Biochemist: How does a nanobody hold a surface that mixes charged side chains, greasy ones and exposed backbone? That is the problem posed by this site on 5-formyltetrahydrofolate cyclo-ligase from an Actinomycetes bacterium.

The target sequence is: MVSRSKDTVRQQSIEARSARETSEIIAAGNAIAAHDWNMLCPGKLVTCFVAMATEPPTSQLRDQLRALGKSVALPVMQAGNTLAWGYDDDSLTQNSYGILEPNISKIDLNSASAIIIPALRVGLDGTRLGRGAGYYDRALAKLSPHSQGGPLRICLVFDDDVDDSVPSESHDAPIDVIVTPTKVTWVTT

The starting nanobody is: QVQLQESGGGLVQAGGSLRLSCAASGNIFKDSTLGWYRQAPGKERELVAGIFPFGVTNYADSVKGRFTISRDNAKNTVYLQMNSLKPEDTAVYYCAVSYIPYGLSEESFKYWGQGTQVTVSS

Structural biologist: The site spans a helical stretch from target D7 to S18 and segments around M52, Y97 and R131. Structures and outcomes here all come from prediction, so real binding may differ. Numbering runs sequentially along each chain, with no antibody scheme, and mutations are always the binder's.

Biochemist: The first round brings I28L, F54Y and Y102F. I28 touches target E15, F54 lies against target M52, G98 and I99, and Y102 sits among target M77, Y97, I99, A133 and Y135. Which way does predicted binding move?

Structural biologist: Downward. L28 only grazes the helix, Y54 keeps the same partners, and F102 trades target A133, Y135 and a backbone hydrogen bond to Y97 for M52. Those losses may outweigh gains elsewhere, including a salt bridge from binder K110 to target D7. The start remains the running best.

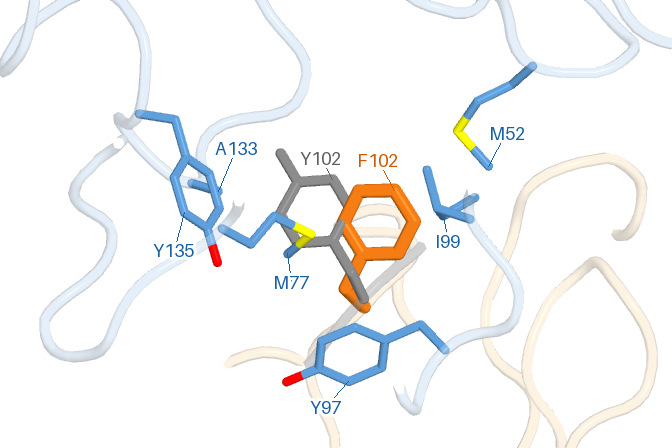
Y102F near target M77, Y97 and Y135, with the old side chain gray, the new one orange and target residues blue. Dashes in these pictures mark polar contacts in a single prediction; the description keeps to bonds found in a majority of the models.

Biochemist: Take F54L in CDR2 and I100L in CDR3, where I100 contacts target G132 and A133. Would they hurt the modelled grip?

Structural biologist: No, they would improve it, and this becomes the running best. L54 keeps the ring's partners, while L100 touches target R131 and A133. An aromatic ring seems unnecessary at 54, though either mutation could supply the gain.

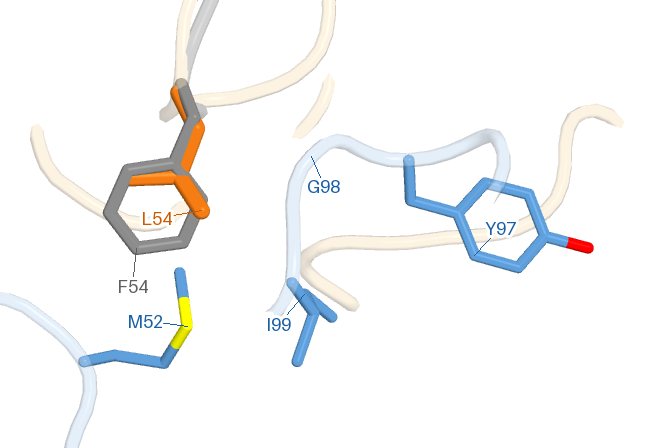
F54L beside target M52, G98 and I99.

Biochemist: Suppose K30T and P53I are present. K30 rests on target T54, and P53 on target M52. Is this a poorer binder in the model?

Structural biologist: Yes, a poorer one. Both keep their partners, but binder L54 loses target M52 and I99. Proline may be shaping CDR2 so that its neighbour can reach them.

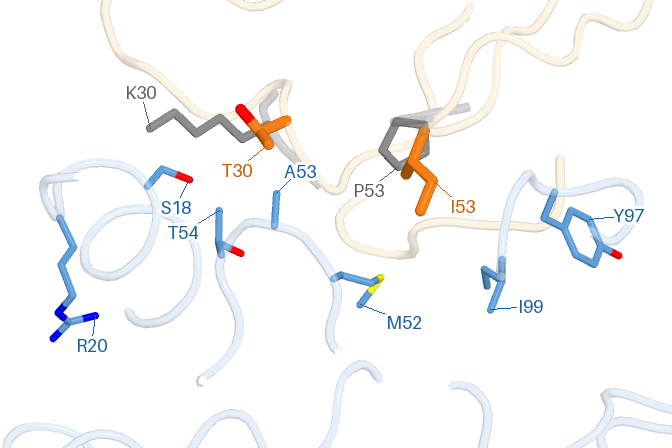
K30T and P53I near target M52, T54 and I99.

Biochemist: Now K30I, again at target T54, and Y102V, replacing the ring between target M77, Y97, I99, A133 and Y135. True or false: predicted binding falls below the running best.

Structural biologist: False; it rises, and both carry forward. I30 adds target S18, while V102 keeps M77 and Y97. Isoleucine may offer useful nonpolar surface between helix and loop, enough to offset the smaller footprint at 102.

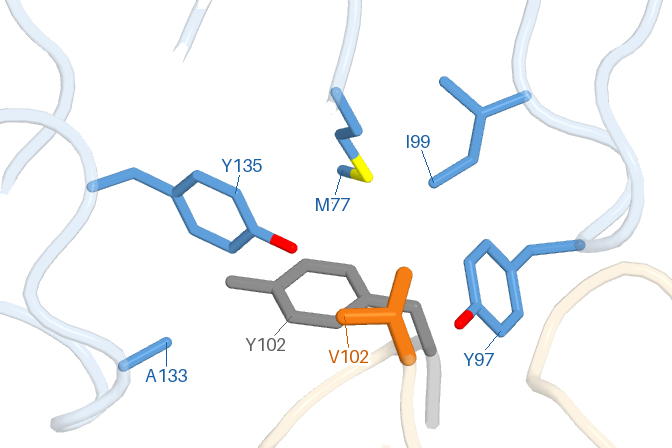
Y102V among target M77, Y97 and Y135.

Biochemist: Next are D31I and Y99L. D31, in CDR1, hydrogen-bonds to target T54 and the A53 and T54 backbone, and pairs with R131. Y99 covers target R10, Q11 and I14. Where does computed binding go?

Structural biologist: Sharply down, with no reliable placement of the binder. Isoleucine's side chain cannot accept hydrogen bonds as a carboxylate does, a plausible cause, though Y99L may contribute.

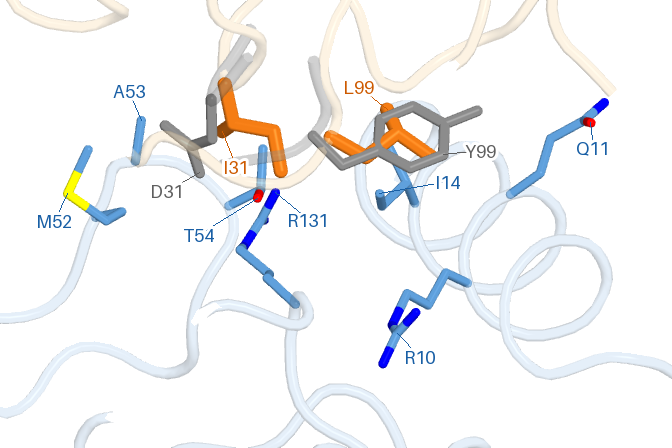
D31I and Y99L, overlaid on the earlier design's pose, near target I14, A53, T54 and R131.

Biochemist: Would G26S with D31E weaken the predicted hold? G26 just brushes target E15, and D31 binds the target's A53 and T54.

Structural biologist: Yes, greatly. Yet S26 gains a hydrogen bond to target E15, and E31 keeps aspartate's interactions. The contacts don't explain the drop.

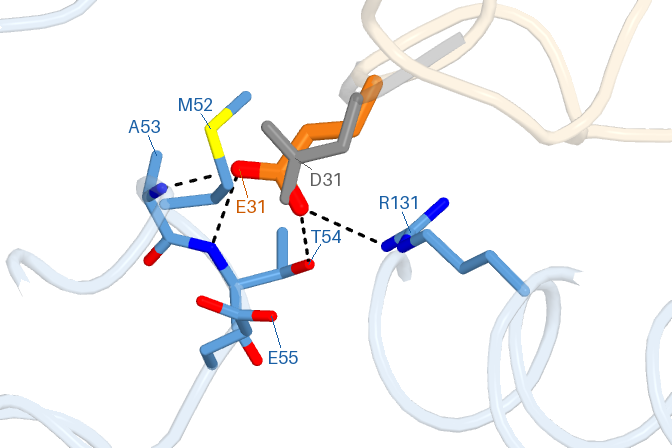
D31E beside target A53, T54 and R131.

Biochemist: Suppose we have T33V, Y99I and L100I. T33 has no steady partner, Y99 covers target R10, Q11 and I14, and L100 lies along target R131 to A133. Should we expect a poorer binder?

Structural biologist: No, a better one, and the new running best. Binder I99 gives up target Q11 but keeps R10, I14 and the backbone hydrogen bond to R131. I100 keeps its partners, V33 still has none, and D31 loses its salt bridge. The contacts suggest no gain; perhaps these beta-branched residues, which favor extended backbone, steady the loops.

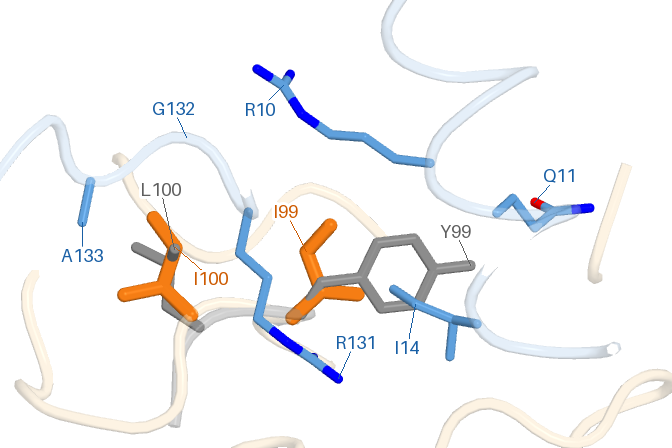
Y99I and L100I near target R10, I14, R131 and A133.

Biochemist: Consider I28P and I99L. Binder I28 now touches target I14, and binder I99 touches target R10 and I14. True or false: modelled binding suffers.

Structural biologist: True, and badly. P28 contacts target E15 and S18 instead, L99 loses R10, and binder Y111 loses its hydrogen bond to target Q11. The fit against the helix seems disturbed, and D31's restored salt bridge doesn't compensate.

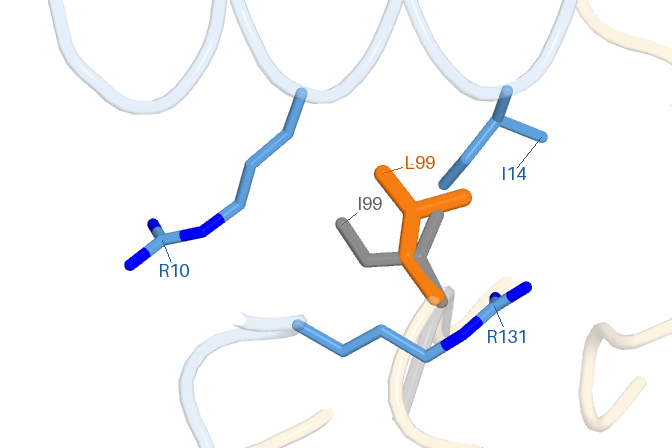
I99L near target R10, I14 and R131.

Biochemist: What about I30F, D31N and F52Y? I30 spans target S18 and T54, D31 binds target A53 and T54, and F52 leans on target Y97. Which direction does the prediction take?

Structural biologist: Steeply downward, with no dependable pose. Asparagine swaps an accepting oxygen for a donor group, which may suit the target backbone poorly, but the added bulk at 30 or 52 could also matter.

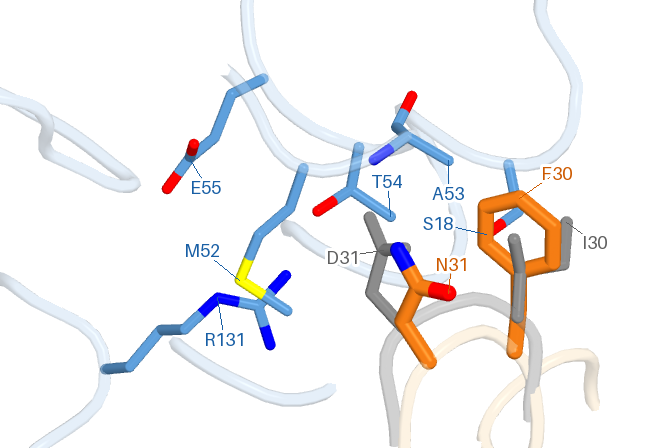
D31N and I30F near target S18, A53 and T54.

Biochemist: Would D31N with I30P, at those same contacts with target S18, A53 and T54, loosen the computed grip?

Structural biologist: Yes, severely, and the binder shifts. P30 touches target A53, N31 bonds to the backbone of target A53 and Y97, and binder V2 and N27 lose their hold on the helix. Both let go of target T54, which may help fix the orientation.

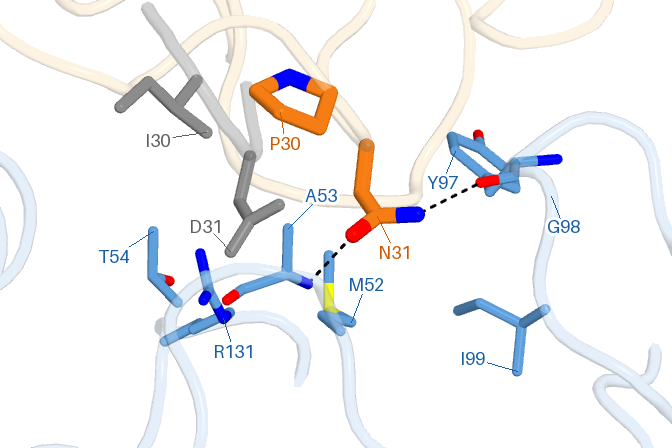
D31N and I30P near target A53, T54 and Y97.

Biochemist: Suppose D31E comes with I99V, altering the partners of target A53 and T54 and of target R10 and I14. Is the binder predicted to be poorer?

Structural biologist: Yes, far poorer, and again displaced. E31 pairs with target R131 but loses A53, V99 loses R10, and I30 loses both partners. Glutamate may be too long here, and branching alone appears insufficient at 99.

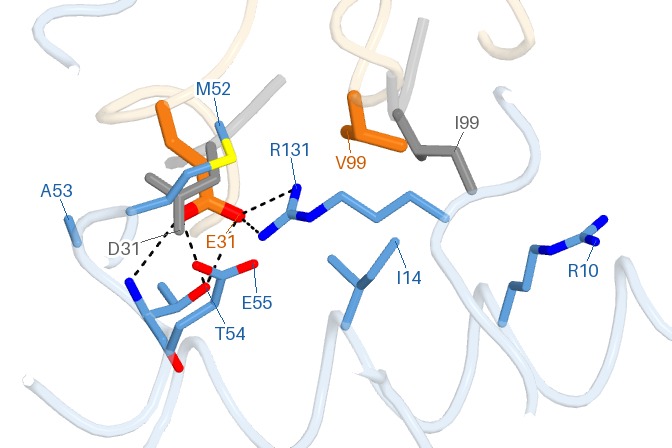
D31E and I99V near target R10, I14, A53 and T54.

Biochemist: Take S32K and I99F. S32 grazes target R131, and binder I99 rests on target R10 and I14. True or false: expected binding declines.

Structural biologist: True, by a wide margin, and the pose is uncertain. Lysine may be repelled by target R131. Ring size alone is a weak explanation, since tyrosine fits at 99 in earlier designs.

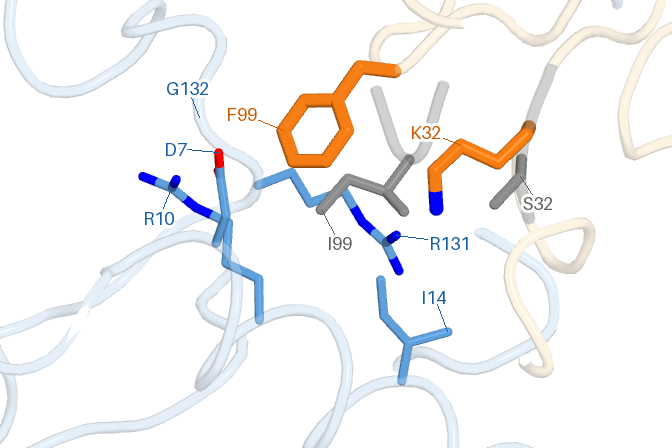
I99F and S32K near target R10, I14 and R131.

Biochemist: Within CDR3, I100P replaces a side chain lying along target R131 to A133, and G103N replaces a glycine skimming target Y97. How does modelled binding move?

Structural biologist: Far downward, without a trustworthy pose. Adding proline and removing glycine both restrict the backbone, so the loop may no longer adopt its shape.

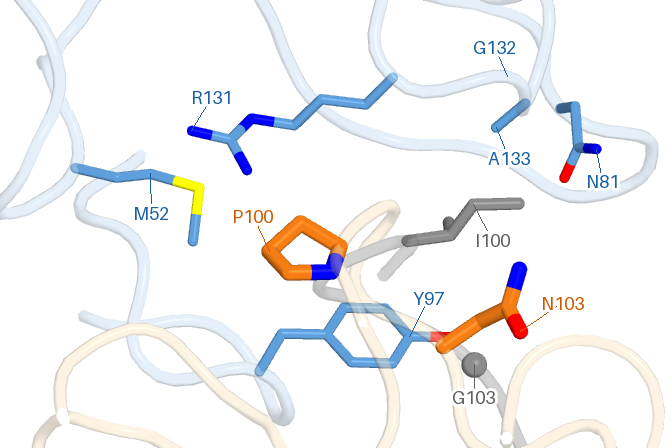
I100P and G103N near target Y97, R131, G132 and A133.

Biochemist: Would N27K, L54Y and I100Q hurt predicted binding? N27 bonds through backbone to target S18, L54 touches target G98 and I99, and I100 covers target R131 to A133.

Structural biologist: Yes, heavily; no convincing complex emerges. Polar groups at 54 and 100 may suit their largely nonpolar contacts poorly, though N27K could share the blame.

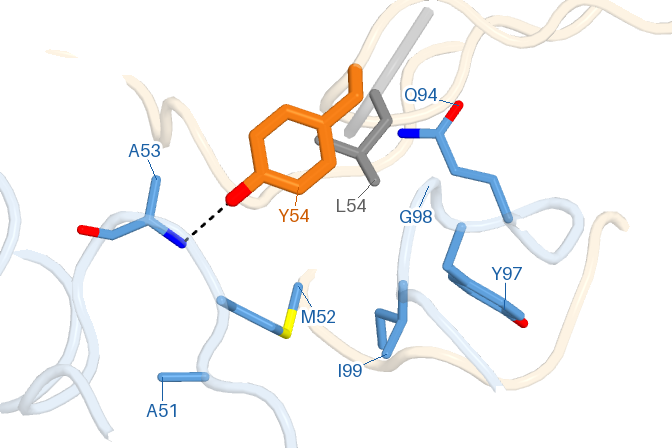
L54Y beside target M52, G98 and I99.

Biochemist: Suppose I99P and G103Q replace the residues touching target R10 and I14 and skimming target Y97. Does the model give a poorer binder?

Structural biologist: Yes, a poorer one. P99 keeps the backbone bond to target R131 but loses R10 and I14, and Y111 loses its bond to target Q11. Q103 gains hydrogen bonds to target N81 and Y135, apparently too little to replace the helix contacts.

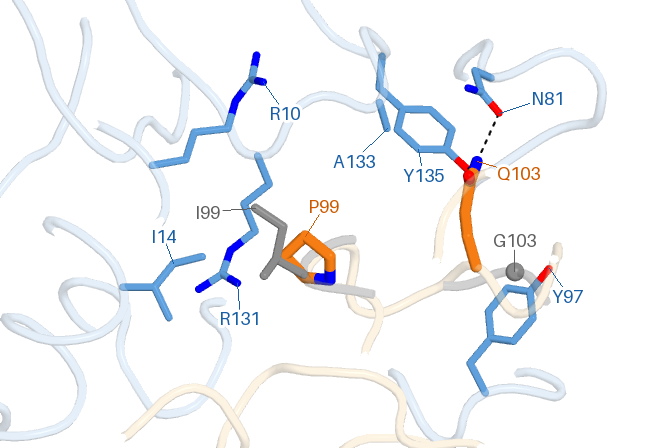
I99P and G103Q near target R10, I14, N81 and Y135.

Biochemist: Now I28F and F52W, where I28 meets target I14 and F52 meets target Y97. True or false: computed binding drops.

Structural biologist: True, and steeply, with no settled pose. Both side chains grow, so crowding at either site is plausible.

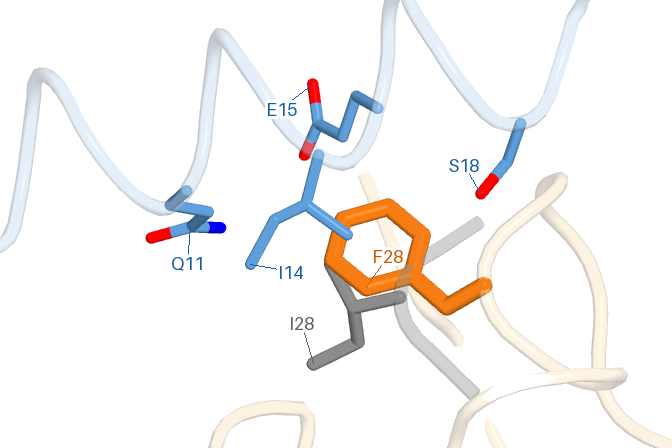
I28F near target I14, E15 and S18.

Biochemist: Then I30V, D31A and V56E. I30 touches target S18 and T54, D31 binds target A53 and T54, and V56 lies on target Y97. Which way does predicted binding go?

Structural biologist: Sharply down, and the binder cannot be placed reliably. Alanine removes the carboxylate, valine shortens the reach at 30, and glutamate puts charge beside an aromatic ring. Any could contribute.

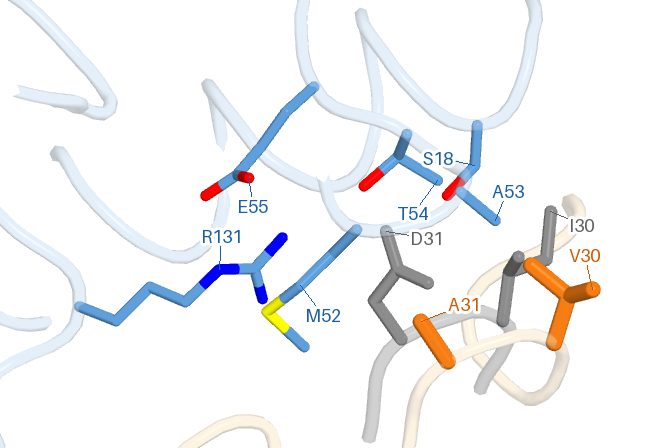
D31A and I30V near target S18, A53 and T54.

Biochemist: Would I30K, I99W and V102Y hurt the modelled grip? I30 touches target S18 and T54, binder I99 target R10 and I14, and V102 target M77, Y97 and Y135.

Structural biologist: Yes, they would weaken it, although contacts expand. K30 keeps its partners, W99 adds target D7, Q11 and R131, and Y102 adds target I99. The contacts don't account for this, but undoing both round four mutations may be costly.

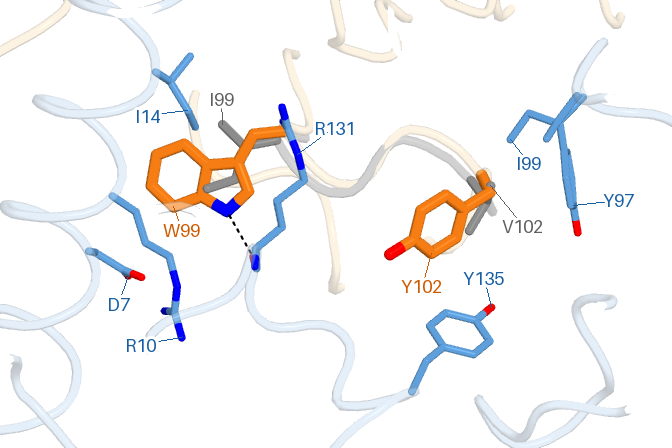
I99W and V102Y near target R10, I14, Y97 and Y135.

Biochemist: Which design is best overall?

Structural biologist: The one from round seven, predicted to bind far better than the start, with a confidently modelled interface. It carries K30I, T33V, F54L, Y99I and Y102V, with 100 back to isoleucine.

Its sequence is: QVQLQESGGGLVQAGGSLRLSCAASGNIFIDSVLGWYRQAPGKERELVAGIFPLGVTNYADSVKGRFTISRDNAKNTVYLQMNSLKPEDTAVYYCAVSIIPVGLSEESFKYWGQGTQVTVSS

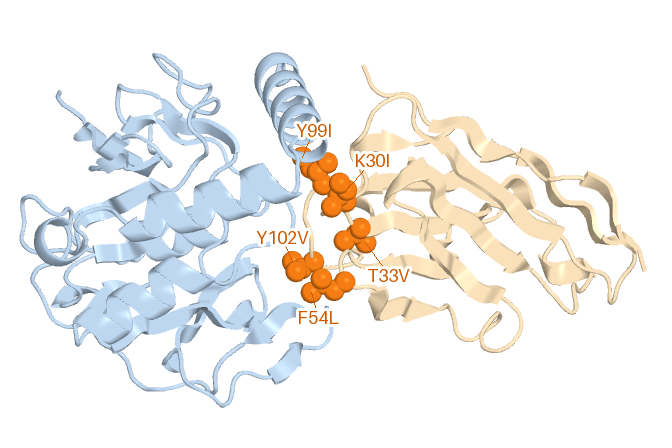
The final complex, with the target pale blue, the binder pale orange and side chains that differ from the start as orange spheres.

Biochemist: So what does this target want from a binder?

Structural biologist: The predictions favor a precise polar anchor surrounded by moderately sized nonpolar side chains, though mutations always come in groups, so individual roles are inferred. The anchor is aspartate at binder 31, bonded to target A53 and T54. Every variant replacing it fares far worse, whereas its salt bridge to target R131 seems dispensable.

Against the target helix, the model favors isoleucines at binder 28, 30 and 99, supported by hydrogen bonds from V2, N27 and Y111. Binder 99 also bonds through backbone to target R131, and isoleucine or leucine at 100 covers the adjoining loop. Around target M52 and Y97 to I99, it favors binder F52, P53, L54, V56 and V102.

It argues against new prolines in CDR1 or CDR3, larger side chains at 28 and 52, and added polarity at 54, 56 or 100. Extra contacts alone are a poor guide to predicted binding, especially when they cost the hold on the helix.